# Mutating a nanobody against a SipL SPOCS domain protein

The target is a SipL SPOCS domain-containing protein from Eubacteriales.

Target sequence: MGKKELQVPVVVGVGSEQFFIEKEIKVSPPSPPIFEIKEIKKWIEVYDVKVIPGKVIFNAYLWKNIVYKTVEHVHDDSVNGPVFHLTTKIPFGGFVTICPVEGEKVCPGDTPELIEAVVEGEIDDLQSKTIVCGVPAYEKLLEKVVVRLTFKVVRVQHVTVDEFKDKDKDKDKEKDKDKCKDYDKDYDKEKFCAKEAFPYKGRYY

Starting nanobody, numbered sequentially like the target: QVQLQESGGGLVQPGGSLRLSCAASGSSEPILMDGWYRQPPGKQREWVATIFFNGRKHYADSVKGRFAISRDNAKNTVYLQMNDLKPEDTAVYYCNALTRIDDSWGQGTQVTVSS

The predicted pose of the binder on its target:
């Protein structure tokens, strides 16, 4: 009597991968060249996300907003100029290998969900030096970025819960394995996602 | 359903160390992923470190080499060892845990690095 059946998204796998992005960003022209970068903001937009067997493939943009100082007047020991901004996006894409939860398969038709997209490291090299009113300024920025994307993959399943009391074993929760169950479970016991060096998913032969 | 309790925060001098703990309770589901995040004063929450169920670990660049994430599966507890602390590490630190059915956050613990 106190049992309910819920349709809930259940995680069938998780995965995380790094991506390296290198891009030359042209600032000038049309804007004046960069005297000094004041602020850089970054964010990641992920789109066209699709599950394939064991992986999530995706397209993304690395968005960049650069706020920078320019040179307009130089007098005595002072440099004056307006502050400009540039907002741009750098396309990238790839795949993330998904480590299945024990007894599960990651199947087409499962739902990918982005858990996290972060910039792990960045080098911003000012490039194409020019002289403005006797002061060096830069027309380009060479962007080198390491980004990490982390996905979970979920499947809507019927989960029976005991709403009233837990007189029964919680081991009656059974993993749904009704899709992609065409392979030997012994492969699931291999630690394919074990402590191998990132970014490879194991040995090749 | 998973409840997370952080502990181990406090006031420390620059160069000092703290060890944060995050104990998980209230779920029979295995934890698939643990994370540490922090929110510095007046700033947005930022990622610090992640440990997966298979032991893989990832760190934000700002803490790499100074912080170490680890997990004691028997105690269902994740740790963040913070060494060589700097004033910019001052923040409320939150743990996060993902099970098959829950994505849960702790209440946070304050870490203050001040001379």
């Amino acid at each position: 009597m106190g049992k309910k059946e819920l349709q809930v998204p259940v995680v069938v796998g998780v995965g995380s991968e790094q991506f390296f992005i290198e891009k030359e960003i042209k600032v000038s022209p049309p804007s004046p060249p960069i005297f000094e970068i004041k602020e850089i903001k970054k964010w990641i937009e992920v789109y066209d996300v699709k599950v394939i067997p064991g992986k999530v493939i995706f397209n993304a943009y690395l968005w960049k907003n650069i706020v920078y100082k320019t040179v307009e007047h130089v007098h005595d020991d002072s440099v004056n100029g307006p502050v400009f901004h540039l907002t741009t996006k750098i396309p990238f894409g790839g795949f993330v290998t998904i480590c299945p939860v024990e007894g599960e398969k990651v199947c087409p038709g499962d739902t990918p969900e982005l858990i996290e997209a972060v910039v792990e490291g960045e080098i911003d090299d000012l490039q194409s030096k020019t002289i403005v009113c006797g002061v060096p300024a830069y027309e380009k920025l060479l962007e080198k970025v390491v980004v990490r994307l982390t996905f979970k993959v979920v499947r809507v399943q019927h989960v029976t819960v005991d709403e009233f009391k837990d007189k029964d074993k919680d081991k009656d929760k059974e993993k749904d394995k009704d899709k992609c169950k065409d392979y030997d479970k012994d492969y699931d016991k291999e630690k394919f996602c074990a402590k191998e060096a990132f970014p490879y998913k194991g040995r090749y032969y | 359903q998973v409840q997370l309790q952080e502990s181990g925060g406090g006031l420390v001098q620059p160069g000092g160390s703290l060890r944060l703990s995050c104990a998980a309770s209230g779920s029979s589901e295995p934890i698939l992923m643990d994370g540490w995040y922090r929110q510095p004063p007046g700033k947005q929450r930022e990622w610090v470190a992640t440990i997966f169920f298979n032991g893989r670990k990832h760190y934000a660049d700002s803490v790499k080499g100074r912080f170490a994430i680890s997990r004691d599966n028997a105690k269902n507890t994740v740790y963040l060892q913070m060494n060589d602390l700097k004033p910019e590490d001052t923040a409320v630190y939150y743990c996060n845990a993902l099970t098959r059915i829950d994505d849960s956050w702790g209440q946070g613990t304050q870490v203050t690095v001040s001379s």

No binder here has been made or tested; all structures and binding effects are computed predictions.

## Leu98→Phe

Briefly, what does Leu98→Phe do to binding?

Result: It is predicted to impair it severely. The binder's Leu98, in CDR3, rests against Lys152 on a target strand. With phenylalanine, no reliable pose emerges, perhaps because the ring is too bulky.

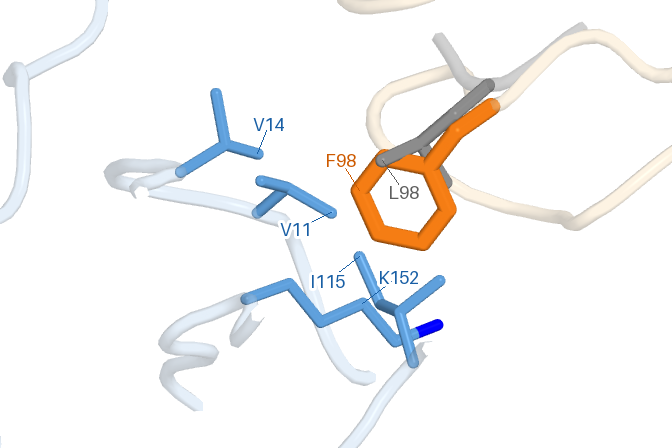
Leu98→Phe near target Val11, Val14, Ile115 and Lys152, with the old side chain gray, the new one orange and target residues blue. In every panel, a dashed line is a polar contact in that particular model; the discussion ignores those that don't recur across predictions.

## Leu98→His

Following Leu98→His, how does the design compare with the running best?

Result: It is predicted to bind far worse. A polar ring replaces the hydrocarbon beside the target's Lys152, and the binder's placement is again uncertain.

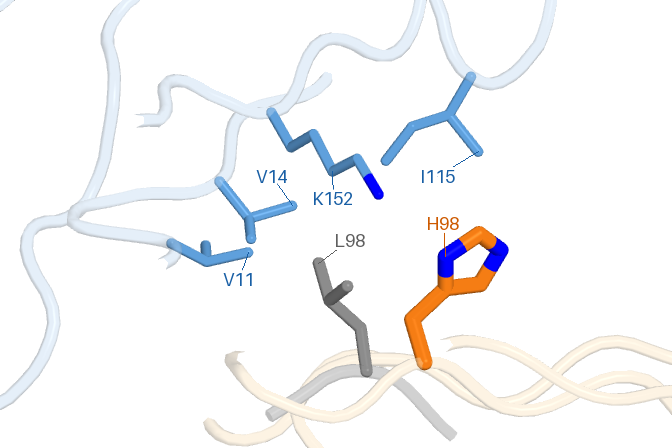
Leu98→His near target Val11, Val14, Ile115 and Lys152.

## Met33→Leu

What would you expect from Met33→Leu?

Result: Probably weaker binding, by prediction. In CDR1, Met33 lies against the target's Ile115 and Thr150, while the mutant has no dependable pose. Branched leucine may lack methionine's reach and flexibility.

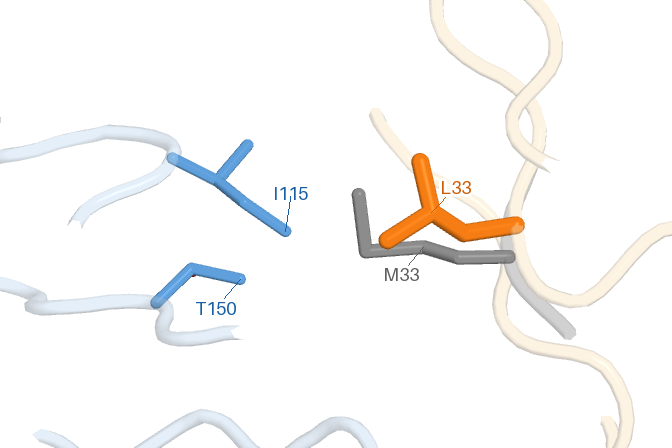
Met33→Leu beside target Ile115 and Thr150.

## Leu98→Val

Does Leu98→Val favour binding or disfavour it?

Result: The prediction strongly disfavours it. Valine shortens the side chain that meets the target's Lys152, and no convincing pose remains. Hydrophobicity alone seems insufficient here.

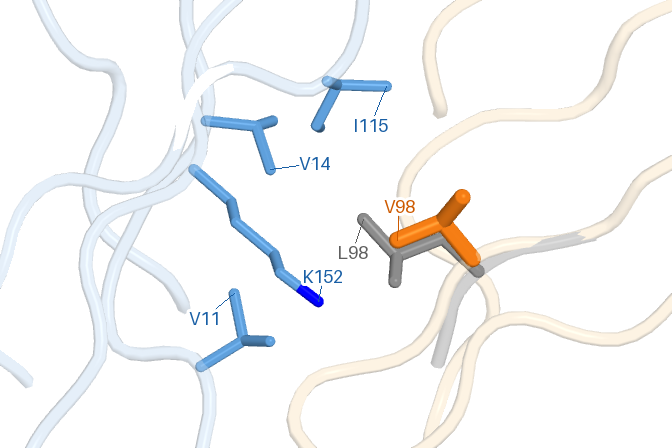
Leu98→Val near target Val11, Val14, Ile115 and Lys152.

## Asn54→Ser

What does Asn54→Ser do to the interaction?

Result: Nothing notable; the modelled interaction holds. This CDR2 residue trades a hydrogen bond to the target's Cys193 backbone for one to the Lys195 backbone. The pose shifts, with binder Phe52 leaving Val14 and Phe53 leaving Cys99. The starting design stays the running best.

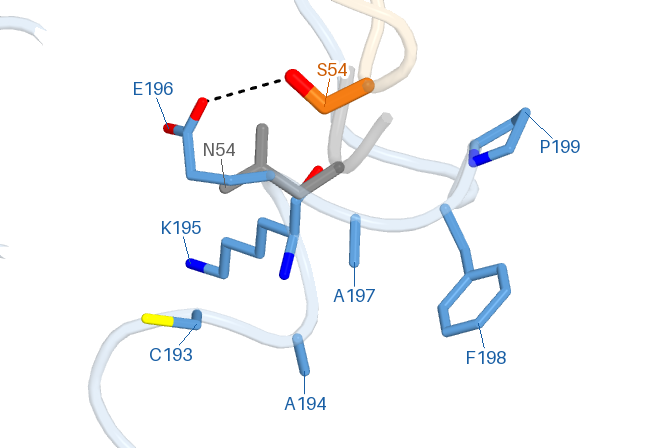
Asn54→Ser beside the target stretch from Cys193 to Pro199.

## Pro30→Arg

Does Pro30→Arg undermine what the running best does well?

Result: No, it is predicted to build on it. Pro30 in CDR1 has no lasting target contact, whereas arginine forms a salt bridge with Glu102 on a target loop. The pose shifts, and binder Arg56 gains a hydrogen bond to the Ala194 backbone. Both bonds plausibly help, and this becomes the running best.

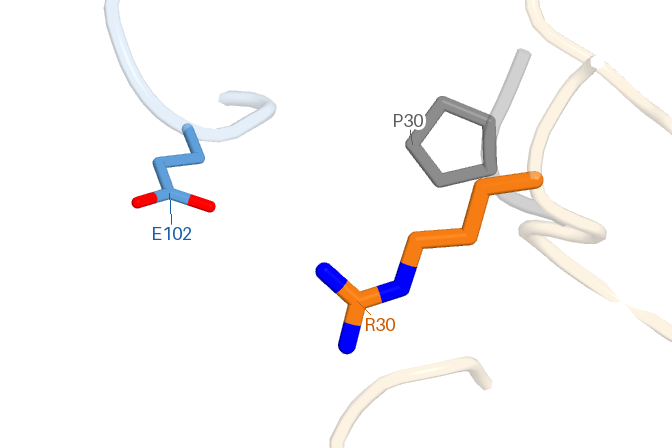
Pro30→Arg with target Glu102.

## Gly55→Val

In short, how does Gly55→Val affect binding?

Result: It impairs predicted binding. Neither residue at this CDR2 position steadily touches the target, so contacts offer no explanation. The pose does shift, and the loop may need glycine's backbone freedom.

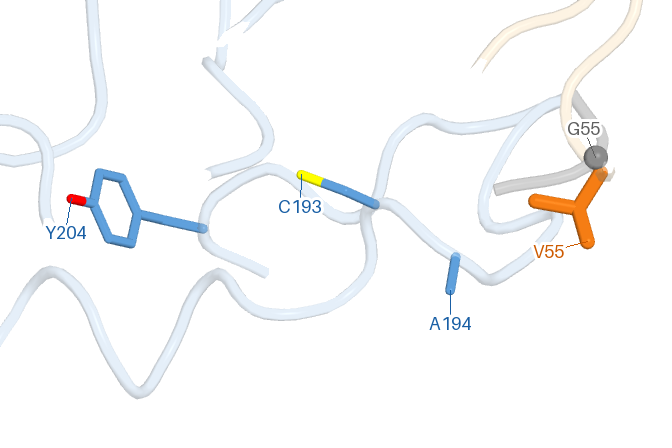
Gly55→Val near target Cys193, Ala194 and Tyr204.

## Phe53→Lys + Asn54→Leu + Arg100→Trp + Ile101→Asp

After these mutations, how does the binder compare with the running best?

Result: It is expected to bind far worse. In CDR2, Phe53 had touched the target's Cys99, and Asn54 had bonded to the Phe192 and Cys193 backbones. In CDR3, Arg100 had contacted Val10, Val11 and Asp168, while Ile101 grazed Pro9 and Val10. The mutant finds no trustworthy pose. New charges beside nonpolar residues may hurt, but no single mutation can be blamed.

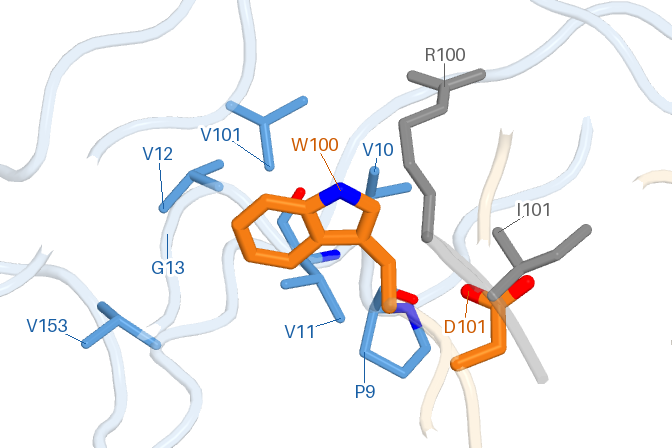
Arg100→Trp + Ile101→Asp near target Pro9, Val10, Val11 and Val101.

## Asn54→Trp

What might Asn54→Trp do to binding strength?

Result: Strengthen it greatly, according to the prediction. Asparagine's hydrogen bonds to the target's Phe192 and Cys193 backbones give way to a broad ring against Val14, Cys99 and Cys193. As the pose shifts, binder Leu32 reaches Val14, Met33 reaches Glu116 and Trp47 reaches Arg148.

Covering this nonpolar patch apparently outweighs the lost hydrogen bonds, which include those from binder His58 to Arg148 and Asp61 to Glu120. Trp54 joins Arg30 in the running best.

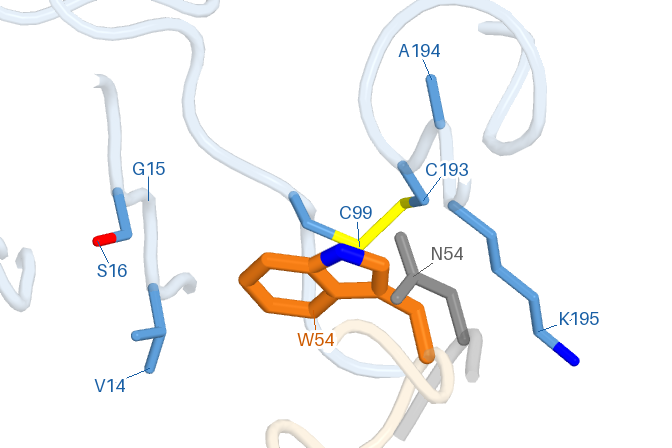
Asn54→Trp among target Val14, Cys99, Cys193 and Ala194.

## Phe52→Leu + Lys57→Ile + His58→Tyr + Asp103→Ser

Do these mutations favour binding or disfavour it?

Result: They favour predicted binding. In CDR2, Tyr58 keeps histidine's contacts with the target's Gln18 and Arg148, and also lies against Ser16 and hydrogen-bonds to its backbone. Leu52 only brushes Val14 and Ser16, where phenylalanine had pressed against both and Thr150. Positions 57 (CDR2) and 103 (CDR3) have no persistent contact before or after.

Elsewhere, binder Arg56 meets Ala197, and Asp61 regains its backbone bond with Glu120. Credit belongs to the whole set, which is carried into the running best.

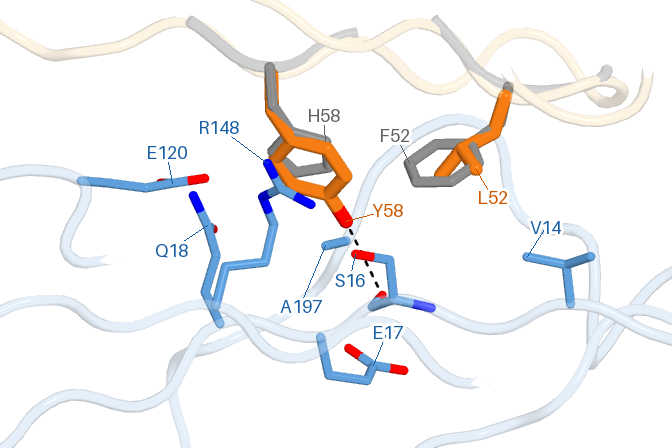
His58→Tyr + Phe52→Leu near target Val14, Ser16, Gln18 and Arg148.

## Ser28→Tyr

How does Ser28→Tyr change the interaction?

Result: The computed interaction is about the same. Neither side chain at this CDR1 position holds onto the target, although binder Arg100 picks up contact with Glu104. The mutation is not kept.

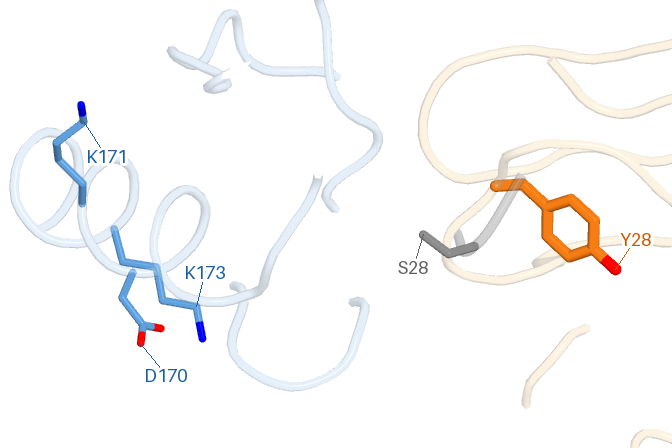
Ser28→Tyr with target Asp170, Lys171 and Lys173.

## Leu32→Met + Thr50→Val + Leu52→Thr + Arg56→Thr

Does this set undermine the running best?

Result: Yes, severely, in the prediction. Leu32 in CDR1 had nestled against the target's Val11, Val14 and Val101. In CDR2, Thr50 had hydrogen-bonded to Glu116, and Leu52 had skimmed Val14 and Ser16. Arg56 had paired with Glu17 and bonded to the Ser16 and Ala194 backbones.

No reliable pose survives. Valine lacks threonine's hydroxyl, and threonine lacks arginine's charge and reach, but the individual costs cannot be separated.

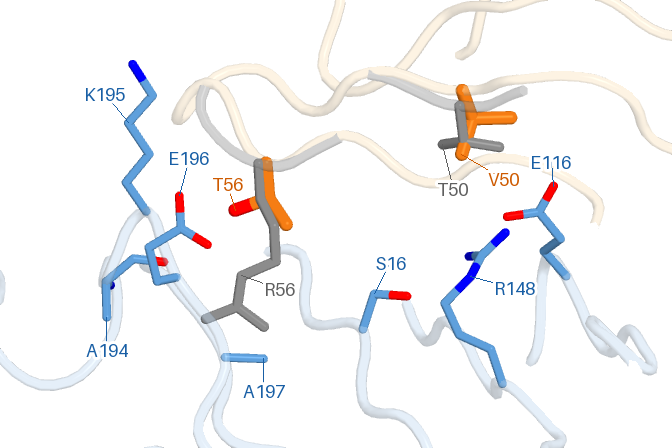
Arg56→Thr + Thr50→Val near target Ser16, Glu116, Arg148 and Ala194.

## Ser28→Tyr + Phe53→Leu + Trp54→Gln + Tyr59→Arg

Briefly, what happens to binding with this combination?

Result: It is predicted to suffer badly. Binder Phe53 and Trp54 had together covered the target's Val14, Cys99 to Val101, Cys193 and Ala194, while Tyr59 in CDR2 only grazed Glu120. The mutant's placement is uncertain. Ser28→Tyr was neutral alone, so losing the rings at 53 and 54 is a plausible, unproven cause.

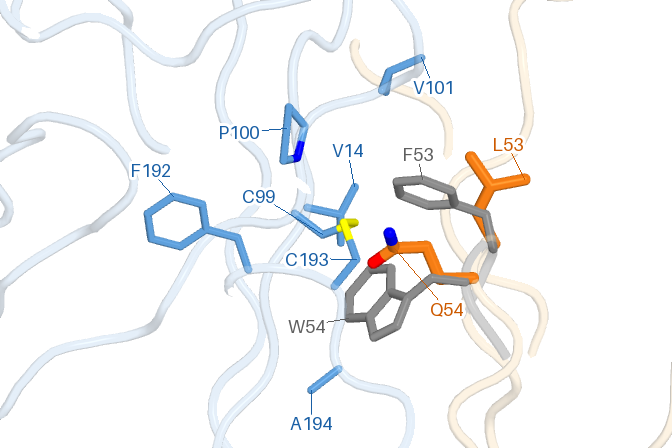
Trp54→Gln + Phe53→Leu near target Val14, Cys99, Val101 and Cys193.

## Leu98→Tyr

Following Leu98→Tyr, how does the design compare with the running best?

Result: Its modelled binding is far worse. Tyrosine loses the target's Lys152 and finds no stable partner. The pose shifts, breaking hydrogen bonds from binder Trp47 to Glu116 and from Trp54 and Arg56 to Ala194. With rings and valine alike faring badly, leucine's particular shape seems to matter.

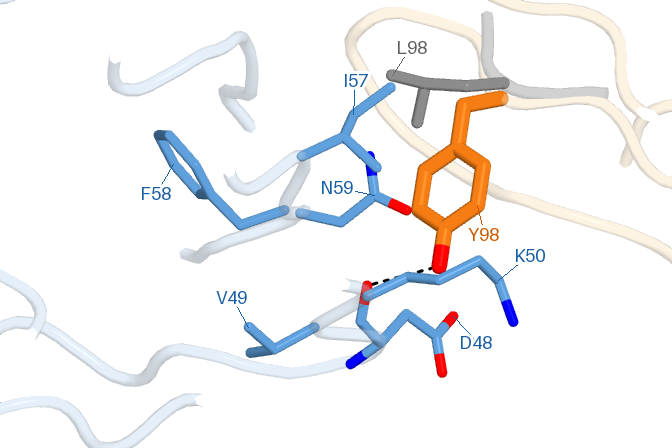
Leu98→Tyr with target Asp48, Val49, Lys50 and Ile57 to Asn59.

## Tyr58→Phe

What would you expect from Tyr58→Phe?

Result: Probably no real change in predicted binding. Phenylalanine loses the hydrogen bond to the target's Ser16 but still lies against Ser16, Gln18 and Arg148, so the hydroxyl appears dispensable. Binder Arg56 swaps a backbone bond from Ala194 to Glu196. The running best keeps tyrosine.

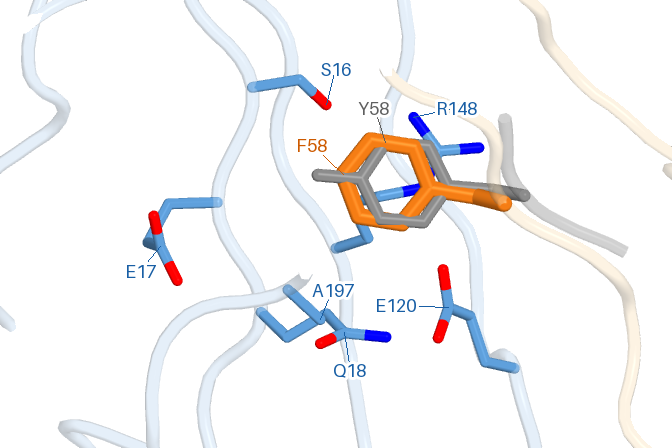
Tyr58→Phe beside target Ser16, Gln18 and Arg148.

## Ile101→Gly

Does Ile101→Gly favour binding or disfavour it?

Result: It strongly disfavours computed binding. The binder's Ile101 only skims the target's Val8, Pro9 and Val10, yet with glycine those contacts vanish and the binder adopts a different pose. Such light contact hardly explains the loss; glycine may make CDR3 too flexible.

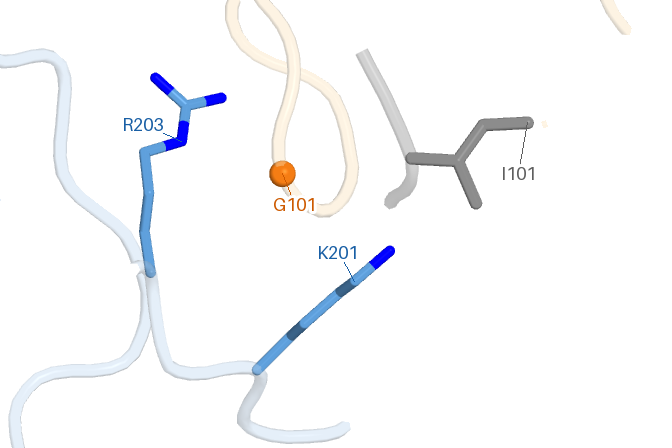
Ile101→Gly with target Lys201 and Arg203.

## Tyr58→Leu

What does Tyr58→Leu do to the interaction?

Result: It is predicted to loosen it. Leucine keeps the target's Arg148 but loses Ser16 and Gln18. Binder Tyr37 settles against Glu116, but Trp47 and Thr50 lose their hydrogen bonds there, as does Arg56 with Ala194. Since phenylalanine is tolerated, a six-carbon ring probably spans this surface better.

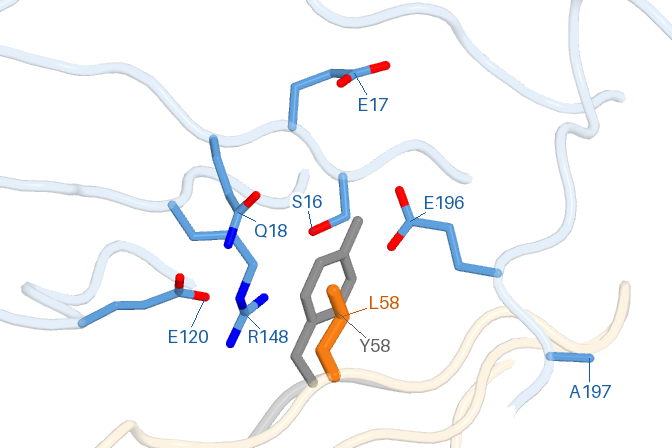
Tyr58→Leu beside target Ser16, Gln18 and Arg148.

## Trp54→Ile

Does Trp54→Ile undermine the running best?

Result: Yes, predicted binding falls sharply. Isoleucine still touches the target's Cys99 and Cys193 but loses Val14 and Ala194, including the backbone hydrogen bond. Binder Arg56 also lets go of Ala194 and Ala197. Tryptophan's breadth and hydrogen bonding seem to matter beyond hydrophobicity.

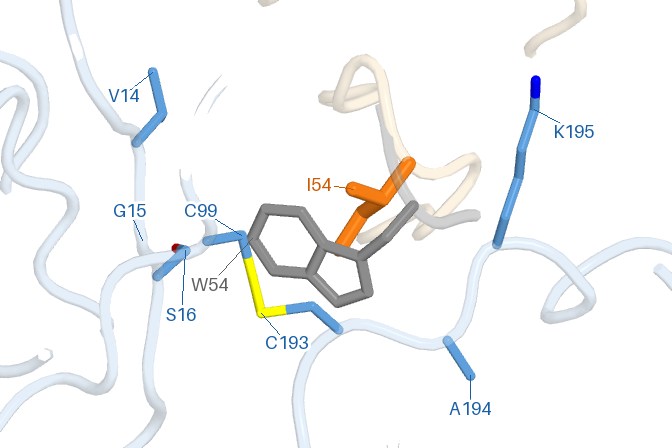
Trp54→Ile among target Val14, Cys99, Cys193 and Ala194.

## The overall best design

The best design carries Pro30→Arg + Phe52→Leu + Asn54→Trp + Lys57→Ile + His58→Tyr + Asp103→Ser. It has a confidently modelled interface and is predicted to bind far better than the start.

Final sequence: QVQLQESGGGLVQPGGSLRLSCAASGSSERILMDGWYRQPPGKQREWVATILFWGRIYYADSVKGRFAISRDNAKNTVYLQMNDLKPEDTAVYYCNALTRIDSSWGQGTQVTVSS

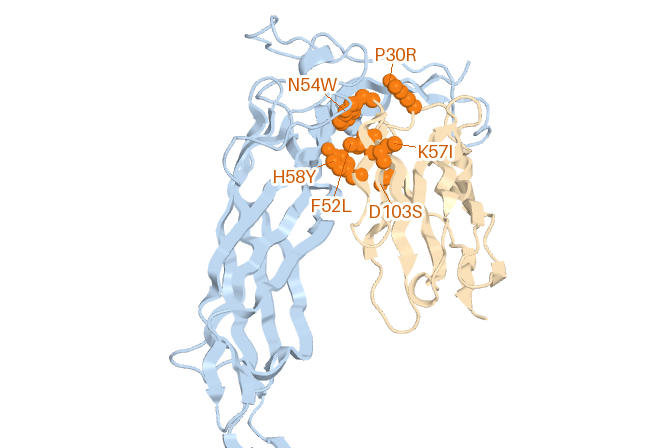
The final complex, with the target pale blue, the binder pale orange and side chains changed from the start as orange spheres.

## What this target wants

The predictions favour nonpolar cover over the target's Val11, Val14, Cys99, Val101 and Cys193, supplied by binder Leu32, Phe53 and especially Trp54. They also favour tyrosine or phenylalanine at binder position 58, across Ser16, Gln18 and Arg148, with methionine at 33 and leucine at 98.

Polar contacts complete the modelled interface. Binder Tyr37, Trp47 and Thr50 hydrogen-bond to Glu116, Arg56 pairs with Glu17, and Arg100 pairs with Glu104. Arg30 helps when introduced, though its salt bridge to Glu102 is not among the final contacts.

The predictions argue against rings or valine at binder position 98, leucine at 33 or 58, and shrinking Trp54. They also favour keeping Gly55 and Ile101, which seem to matter despite little or no contact with the target.